Student: This site mixes greasy helical surfaces, rich in leucine and isoleucine, with charged side chains and a loop whose backbone offers hydrogen bonds. How does a binder cover the nonpolar parts while accommodating the polar ones? The target is NAD(P)H-nitrite reductase from Eubacteriales, possibly just one domain of it, and the binder is a helical minibinder of 79 residues.

The target sequence is: MLKSLISKIFSKEQSQVVCGCMKVTAQEIVNAVKNGAKSFEEVQTVTKVGTGCGNCVESNKALVALLLK

The starting binder is: SRAEAYRIMIRAVRRTARRTARRILRAESNRDVERITLEGIREIRRLARRLGFSEMDTNAFGAGLNVLILEEYERMANN

Co-folded model of the target and the binder:
């Protein structure tokens, strides 16, 4: 019940783009980790985050590091 | 420096997630849970913008906070 409410709030944040060059959303990064990605490199392979340009690499590495802990 | 700004943000996200989860654990209504969660998100987004992060970087930090709030809440609730 509480998890459902928090997830609803999160869906708005998670729909936001976190990599403009490849049009990657926060939800896609979160989904990659949920589906078994164990490193930023694995997330990058699945989502293509940071492959078009380097602008979003560091912030999305930080996001993945937060998710994997 | 930019590296320092990332370290500040990661620490802030972790700290805010714990504080927000503790507040949510004690909240008495769903409206309070929503308010407390949104306050945490706004705090992190404001800090990122103040440190000069782009809108997309700010989005990444906000998303990271959301996930950590839930994880910290579940850890505390199951203790």
């Amino acid at each position: 019940m509480l998890k459902s409410l928090i997830s609803k709030i999160f869906s708005k944040e998670q729909s936001q783009v976190v990599c403009g060059c490849m049009k990657v959303t926060a939800q896609e990064i979160v989904n990659a980790v949920k589906n078994g990605a164990k490193s930023f490199e694995e997330v990058q392979t699945v989502t293509k985050v940071g492959t078009g340009c380097g602008n979003c690499v560091e912030s999305n590495k930080a996001l993945v590091a937060l998710l994997l802990k | 420096s930019r590296a320092e700004a990332y370290r500040i943000m990661i620490r802030a996200v972790r700290r805010t997630a714990r504080r927000t989860a503790r507040r949510i654990l004690r909240a008495e209504s769903n409206r309070d849970v929503e308010r407390i969660t949104l306050e945490g998100i706004r705090e992190i987004r404001r800090l990122a913008r103040r440190l000069g992060f782009s809108e997309m970087d700010t989005n990444a930090f906000g998303a990271g906070l959301n996930v950590l709030i839930l994880e910290e809440y579940e850890r505390m609730a199951n203790n």

Tutor: All the structures and outcomes here come from computation, not measurement. In the starting model, the binder's first helix lies against the target's C-terminal helix, its second meets the target's N-terminal helix, and its third reaches both, along with the loop around target Val18. Each variant is compared with the parent sequence, meaning the best design so far.

Student: What happens with Ile41Tyr and Ala63Trp together?

Tutor: The predicted effect is negative. In the parent, binder Ile41 rests against target Glu13, while binder Ala63 only grazes target Ala26 and Leu63. The variant cannot be placed reliably on the target, so its contacts are unknown. The aromatic rings may be too bulky, but neither mutation can be blamed alone.

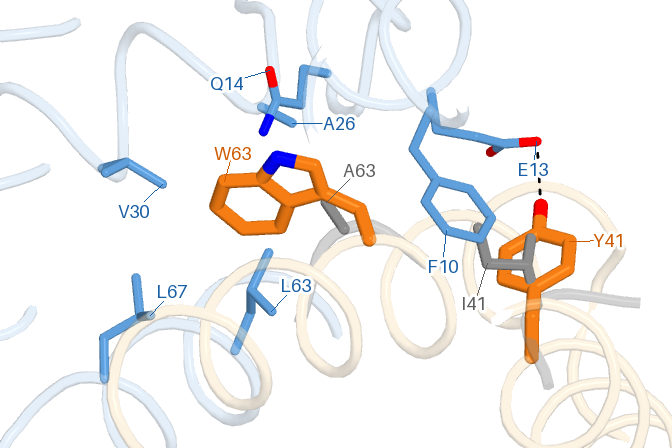
Ala63Trp and Ile41Tyr, with old side chains in gray, new ones in orange, and target residues including Phe10, Glu13, Ala26 and Leu63 in blue. These views use one predicted model apiece and draw its polar contacts as dashes; the text goes by what most predictions agree on, which may be fewer bonds.

Student: And Val33Thr, in the second helix?

Tutor: Its predicted effect is positive, and Thr33 joins the parent sequence. Valine touches target Leu2, Leu5 and Ile6, whereas threonine, similarly shaped but more polar, keeps only Leu5. Elsewhere, binder Thr37, Leu38 and Leu70 gain contact with target Ile6, Ile9 and Leu2, respectively, while salt bridges to target Glu58 and Lys3 disappear. The benefit may come from the helices settling differently.

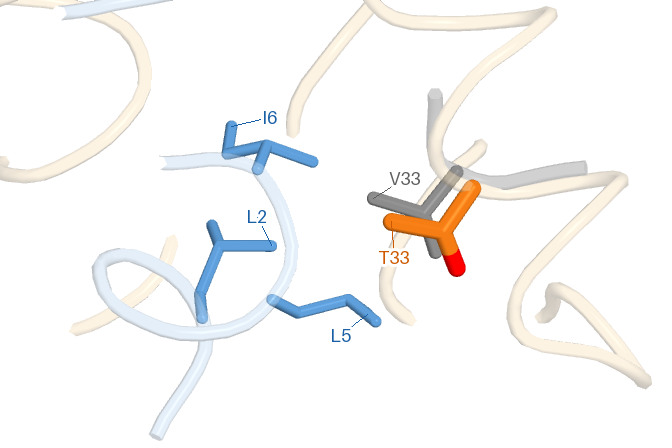
Val33Thr beside target Leu2, Leu5 and Ile6.

Student: What about Met56Gln with Gly62Leu, both in the third helix?

Tutor: The pair has a positive predicted effect, so both are carried forward. Methionine lies along the target loop from Val17 to Gly20. Glutamine stays against Val18 and Cys19 and adds a hydrogen bond to the Gly20 backbone, a natural partner for an amide. At binder position 62, glycine hardly reaches target Glu13, while leucine meets target Gln14 and generally favors a helix more. The credit cannot be divided between them.

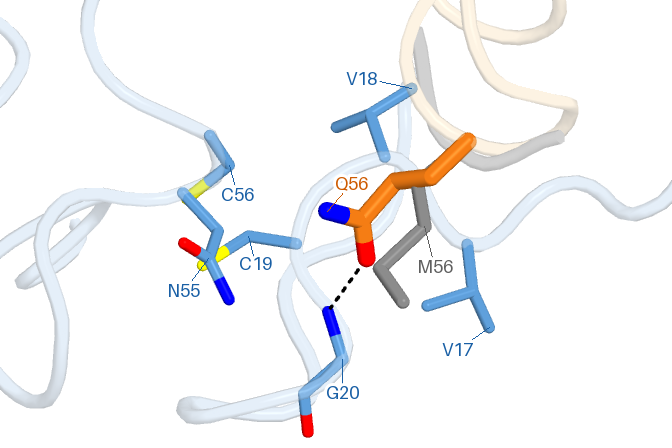
Met56Gln with target Val17, Val18, Cys19 and Gly20.

Student: How do Ile41Val and Leu62Ile fare?

Tutor: The predicted effect is strongly negative. Binder Ile41 touches target Phe10 and Glu13, but the shorter valine has no lasting contact. Isoleucine at 62 meets target Glu13 instead of Gln14, and binder Arg45 loses a hydrogen bond to the Glu13 backbone. Both mutations preserve hydrophobic character, which suggests that reach or branching matters here.

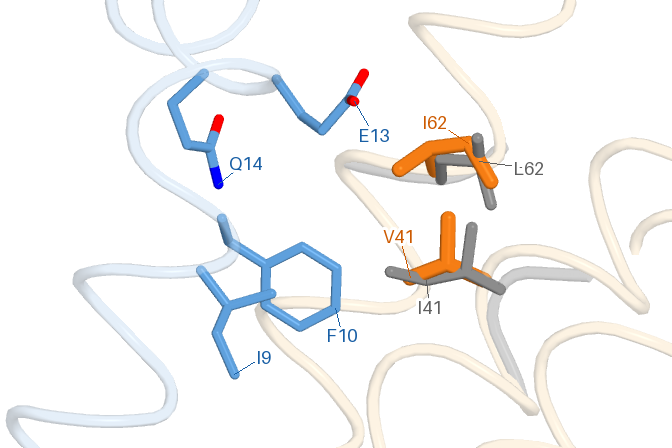
Ile41Val and Leu62Ile near target Ile9, Phe10, Glu13 and Gln14.

Student: What does Leu62Ala do by itself?

Tutor: It has a negative predicted effect, and leucine stays. Alanine gives up the contact with target Gln14 and only brushes Glu13, while binder Ile41 loses target Phe10. Since alanine is an excellent helix former, leucine probably contributes through its reach as well as by supporting the helix.

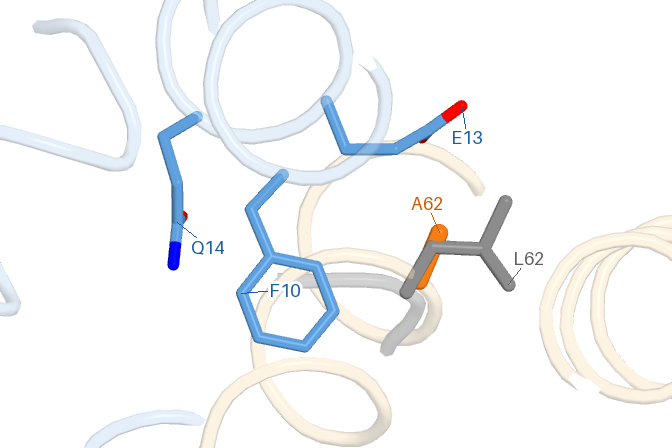
Leu62Ala alongside target Phe10, Glu13 and Gln14.

Student: And Val67Tyr, further along that helix?

Tutor: Here the prediction is strongly negative. Valine sits against target Val30 and Leu67, a nonpolar patch. Tyrosine keeps Leu67 but trades Val30 for target Lys34, and contacts around target Glu13 rearrange. The long ring with its polar tip seems a poor match for a spot that a compact side chain fills.

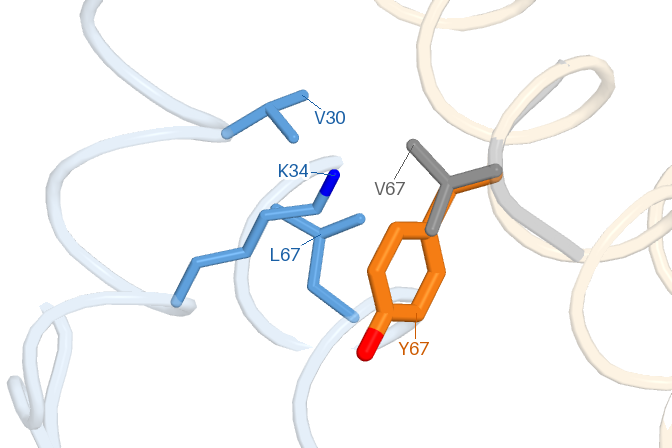
Val67Tyr with target Val30, Lys34 and Leu67.

Student: What comes of Tyr6Glu, in the first helix?

Tutor: A large negative effect is predicted. Tyrosine lies against target Glu58 and Ser59. Glutamate loses that packing and brings its own negative charge close to Glu58. Both the lost ring surface and the charge repulsion are plausible costs.

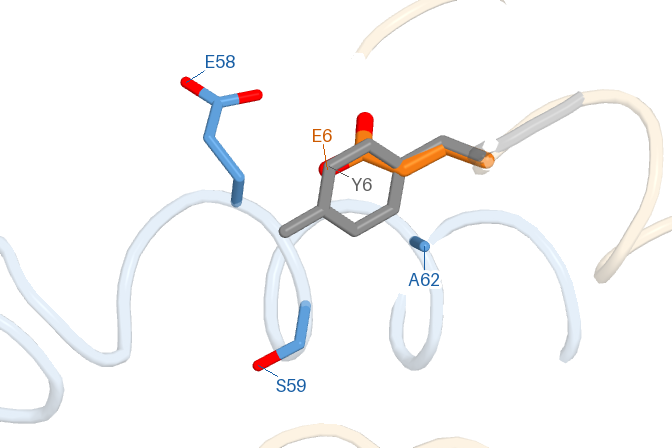
Tyr6Glu near target Glu58, Ser59 and Ala62.

Student: Suppose Gln56His is combined with Gly64Arg?

Tutor: That is also strongly negative in the prediction. In the parent, binder Gln56 bonds to the target Gly20 backbone, and binder Gly64 makes only glancing contact with target Leu63 and Leu66. No dependable bound arrangement emerges for the variant. A long, charged arginine might be hard to fit beside those leucines, though histidine could be responsible too.

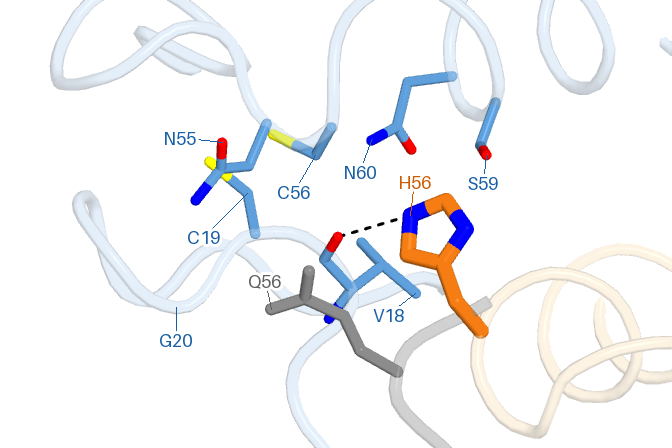
Gln56His with nearby target residues including Val18, Cys19 and Gly20.

Student: What about Asn66Leu, in the binder's third helix?

Tutor: The predicted effect is positive, and the mutation enters the parent sequence. Asparagine touches only target Phe10, while leucine spans Ile9, Phe10 and Glu13. A hydrocarbon side chain probably suits this largely nonpolar face better than an amide, which needs hydrogen-bond partners. Binder Ala63 also gains a backbone hydrogen bond with target Gln14, although some packing is lost elsewhere, including that of binder Thr33 against target Leu5.

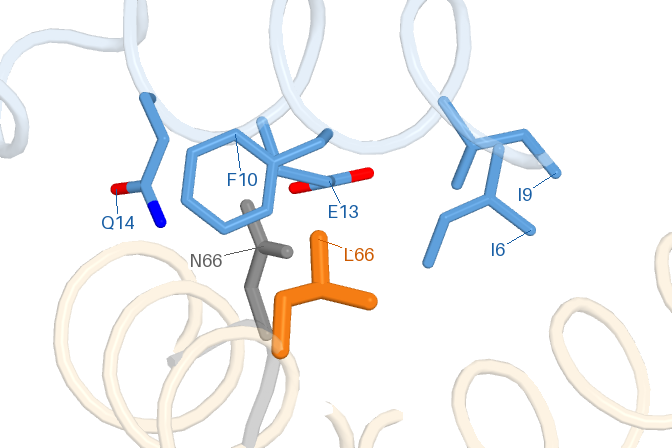
Asn66Leu among target Ile6, Ile9, Phe10, Glu13 and Gln14.

Student: How does Asn59Ala compare with that parent?

Tutor: It comes out about neutral, so Asn59 stays. Asparagine contacts target Gln16 and hydrogen-bonds to the backbone of target Val17, while alanine retains just the Gln16 contact. That bond may bring little net benefit, perhaps because water can satisfy the same groups.

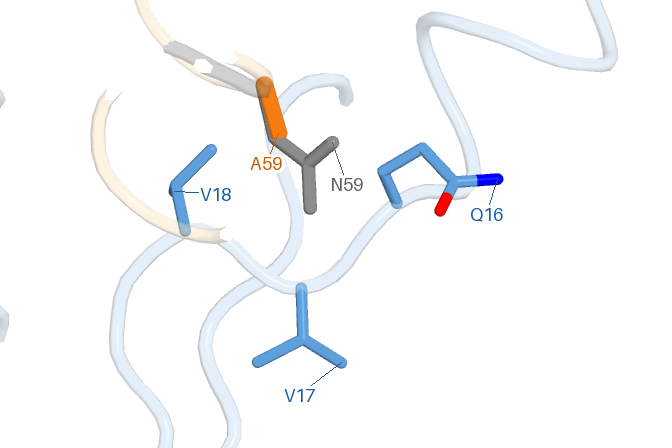
Asn59Ala beside target Gln16, Val17 and Val18.

Student: And Val67Ile together with Tyr73Asn?

Tutor: Their predicted effect is negative. Isoleucine meets target Phe10, Val30 and Leu67, just as valine does in this parent, and asparagine preserves tyrosine's contact with target Leu2. The contacts therefore don't explain the decline, and either mutation could cause it.

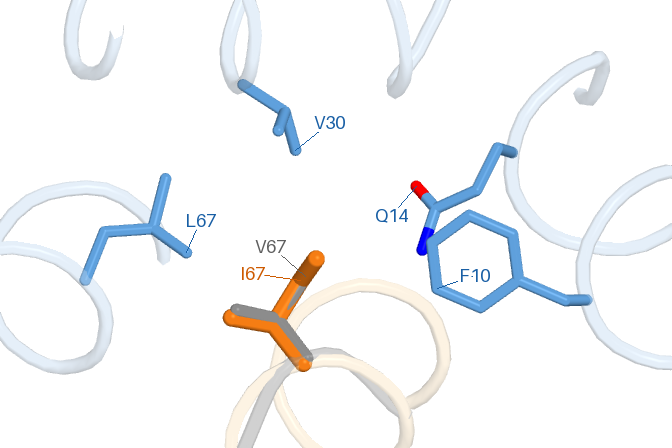
Val67Ile with target Phe10, Gln14, Val30 and Leu67.

Student: What does Ala60Thr do?

Tutor: Its predicted effect is large and negative. Alanine nestles among target Val18, Ser59 and Leu63. Threonine keeps these and adds target Asn60, but the hydrogen bonds from binder Asn59 to target Val17 and from binder Ala63 to target Gln14 vanish. The branched side chain may wedge the third helix out of position, so an added contact need not mean a better fit.

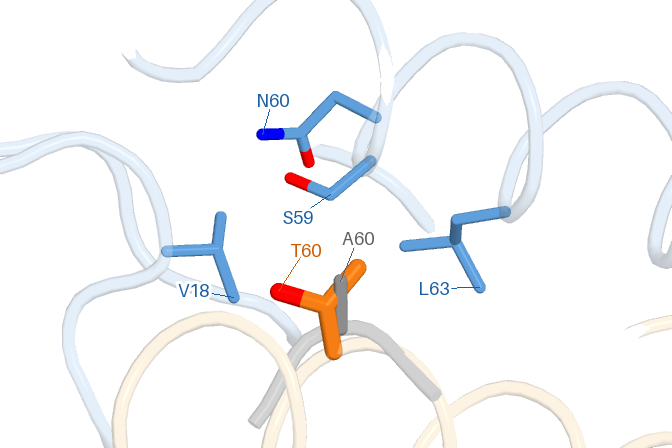
Ala60Thr among target Val18, Ser59, Asn60 and Leu63.

Student: How about Leu70Glu?

Tutor: Essentially no change is predicted, and the parent keeps leucine. It covers target Leu2, Lys3, Ile6 and Phe10, whereas glutamate touches only Lys3 and forms a salt bridge with it. The charge pairing seems to compensate for the lost nonpolar packing.

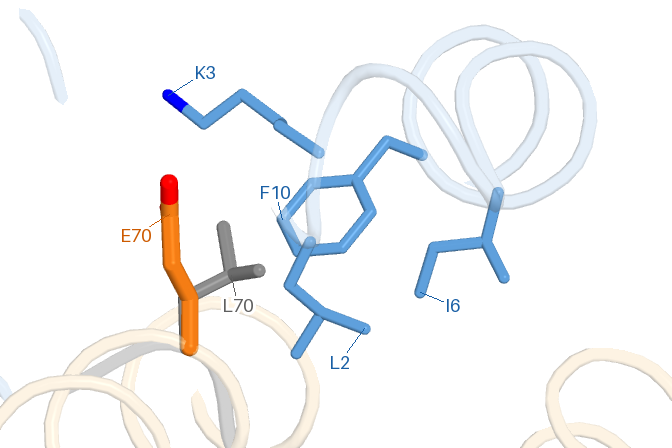
Leu70Glu near target Leu2, Lys3, Ile6 and Phe10.

Student: What happens when Tyr6Asn accompanies Leu38Gln?

Tutor: The prediction is negative. Asparagine scarcely reaches target Glu58 and loses tyrosine's contact with target Ser59. Glutamine at 38 still meets target Ile9, as leucine does, but offers it a more polar surface. Losing the ring would fit the Tyr6Glu result, although this pair doesn't isolate that cause.

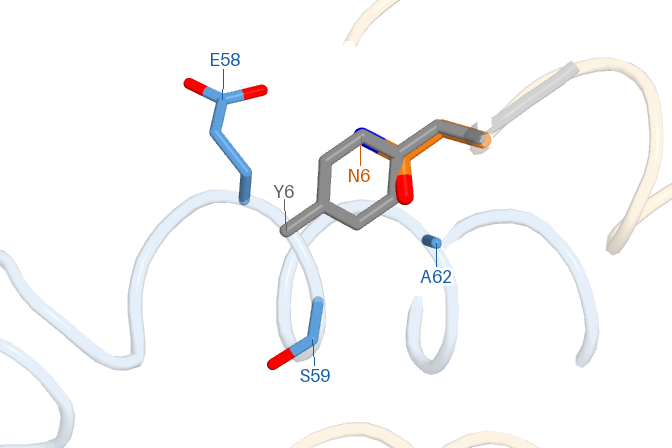
Tyr6Asn beside target Glu58, Ser59 and Ala62.

Student: And Gln56Glu?

Tutor: The predicted effect is roughly neutral, leaving Gln56 in place. Both side chains lie against target Val18 and Cys19 and hydrogen-bond to the Gly20 backbone. They share a length and an oxygen that can accept a hydrogen bond, and those features may matter more here than charge.

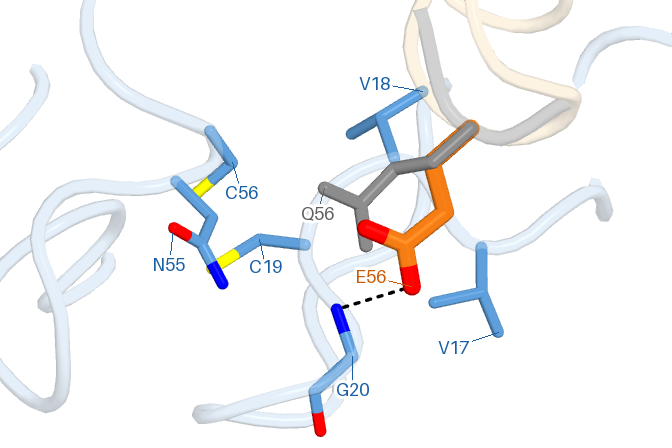
Gln56Glu alongside target Val17, Val18, Cys19 and Gly20.

Student: What is the outcome for Ala63Leu?

Tutor: It is strongly negative, by prediction. Binder Ala63 lies close enough to the target for a backbone hydrogen bond with Gln14. With leucine, the modelled complex is too uncertain to read contacts from. A shortage of room is a reasonable inference, and it agrees with the earlier variant containing Ala63Trp.

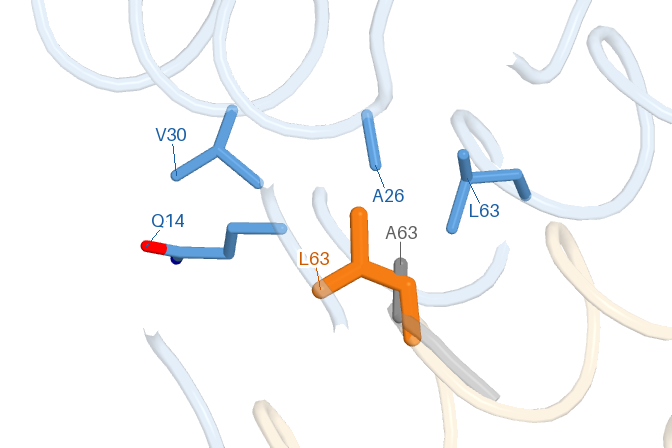
Ala63Leu with target Gln14, Ala26, Val30 and Leu63.

Student: How does Tyr73Leu turn out?

Tutor: The mutation has a large negative predicted effect. Tyrosine rests on target Leu2, while leucine finds no stable partner. Binder Glu34 also loses target Ile9, binder Val67 loses target Phe10, and the bond between binder Ala63 and target Gln14 goes. Being hydrophobic is apparently not enough at this position.

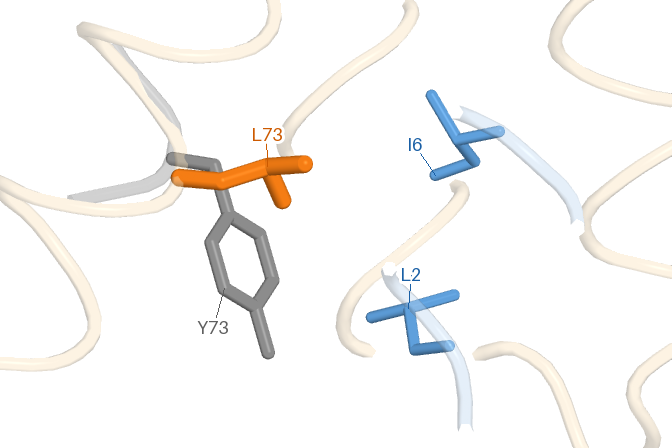
Tyr73Leu near target Leu2 and Ile6.

Student: What about Glu34Met with Asn59His?

Tutor: Together they leave the prediction about level, and neither is kept. Methionine extends glutamate's contact with target Ile9 to Leu5 and Ile6. Histidine exchanges asparagine's bond to the target Val17 backbone for hydrogen bonds with target Glu13 and Gln16. Meanwhile, binder Arg45 loses its salt bridge to Glu13, so gains and losses may cancel.

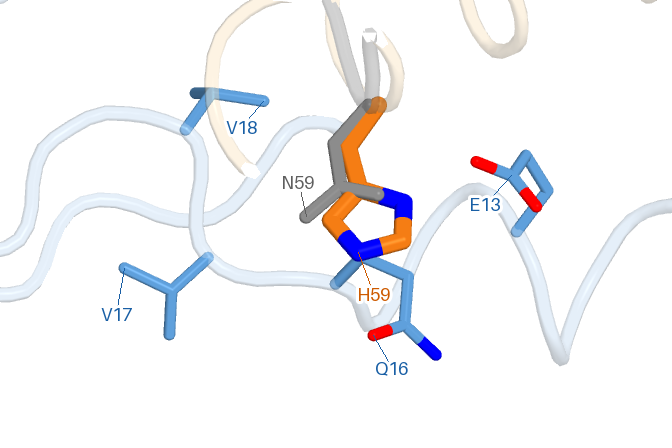
Asn59His beside target Glu13, Gln16, Val17 and Val18.

Student: And Tyr73Asp?

Tutor: The predicted effect is negative. Aspartate still touches target Leu2, but binder Glu34 loses target Ile9. A small charged group is probably a poorer partner for Leu2 than a broad ring. Retaining some contact may be why it costs less than Tyr73Leu.

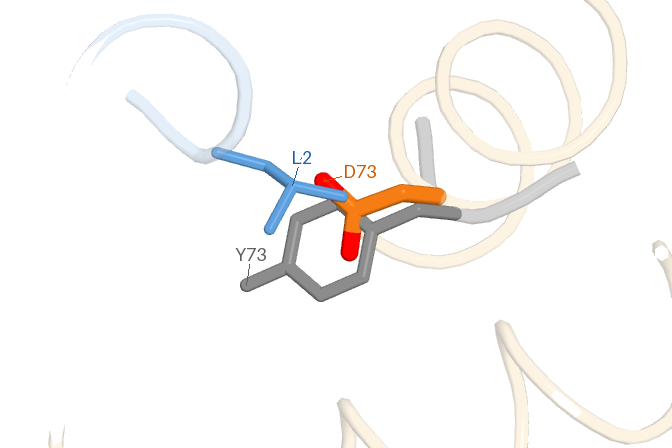
Tyr73Asp next to target Leu2.

Student: Which design comes out best overall?

Tutor: The one carrying Val33Thr, Met56Gln, Gly62Leu and Asn66Leu. It is predicted to be far better than the starting binder, and its interface is modelled with confidence.

Its sequence is: SRAEAYRIMIRAVRRTARRTARRILRAESNRDTERITLEGIREIRRLARRLGFSEQDTNAFLAGLLVLILEEYERMANN

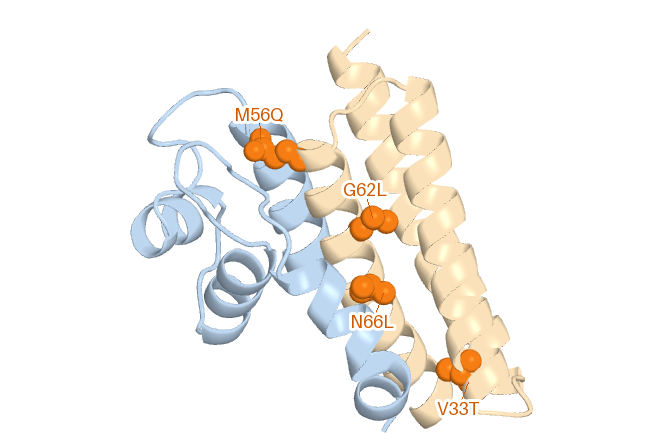
The whole final complex, with the target in pale blue, the binder in pale orange, and side chains that differ from the start as orange spheres.

Student: So what does this target want from a binder?

Tutor: The predictions favor an interface carried mainly by the binder's third helix. Leucines at binder positions 62 and 66 suit the target's N-terminal helix around Ile9, Phe10 and Glu13. Position 56 does well with glutamine or glutamate bonding to the target loop's backbone. Alanine is favored at 60 and 63, where space appears tight, and compact valine at 67. Tyrosine is preferred both at 6, against target Glu58 and Ser59, and at 73, against target Leu2. In the second helix, threonine is favored over valine at 33.

There is more freedom at binder position 59, which tolerates alanine, and at 70, where nonpolar packing and a salt bridge to target Lys3 fare about equally. The predictions argue against adding bulk at 60, 63 or 67, trimming 62 to alanine, replacing either tyrosine with a smaller side chain, or putting a negative charge at 6 beside target Glu58.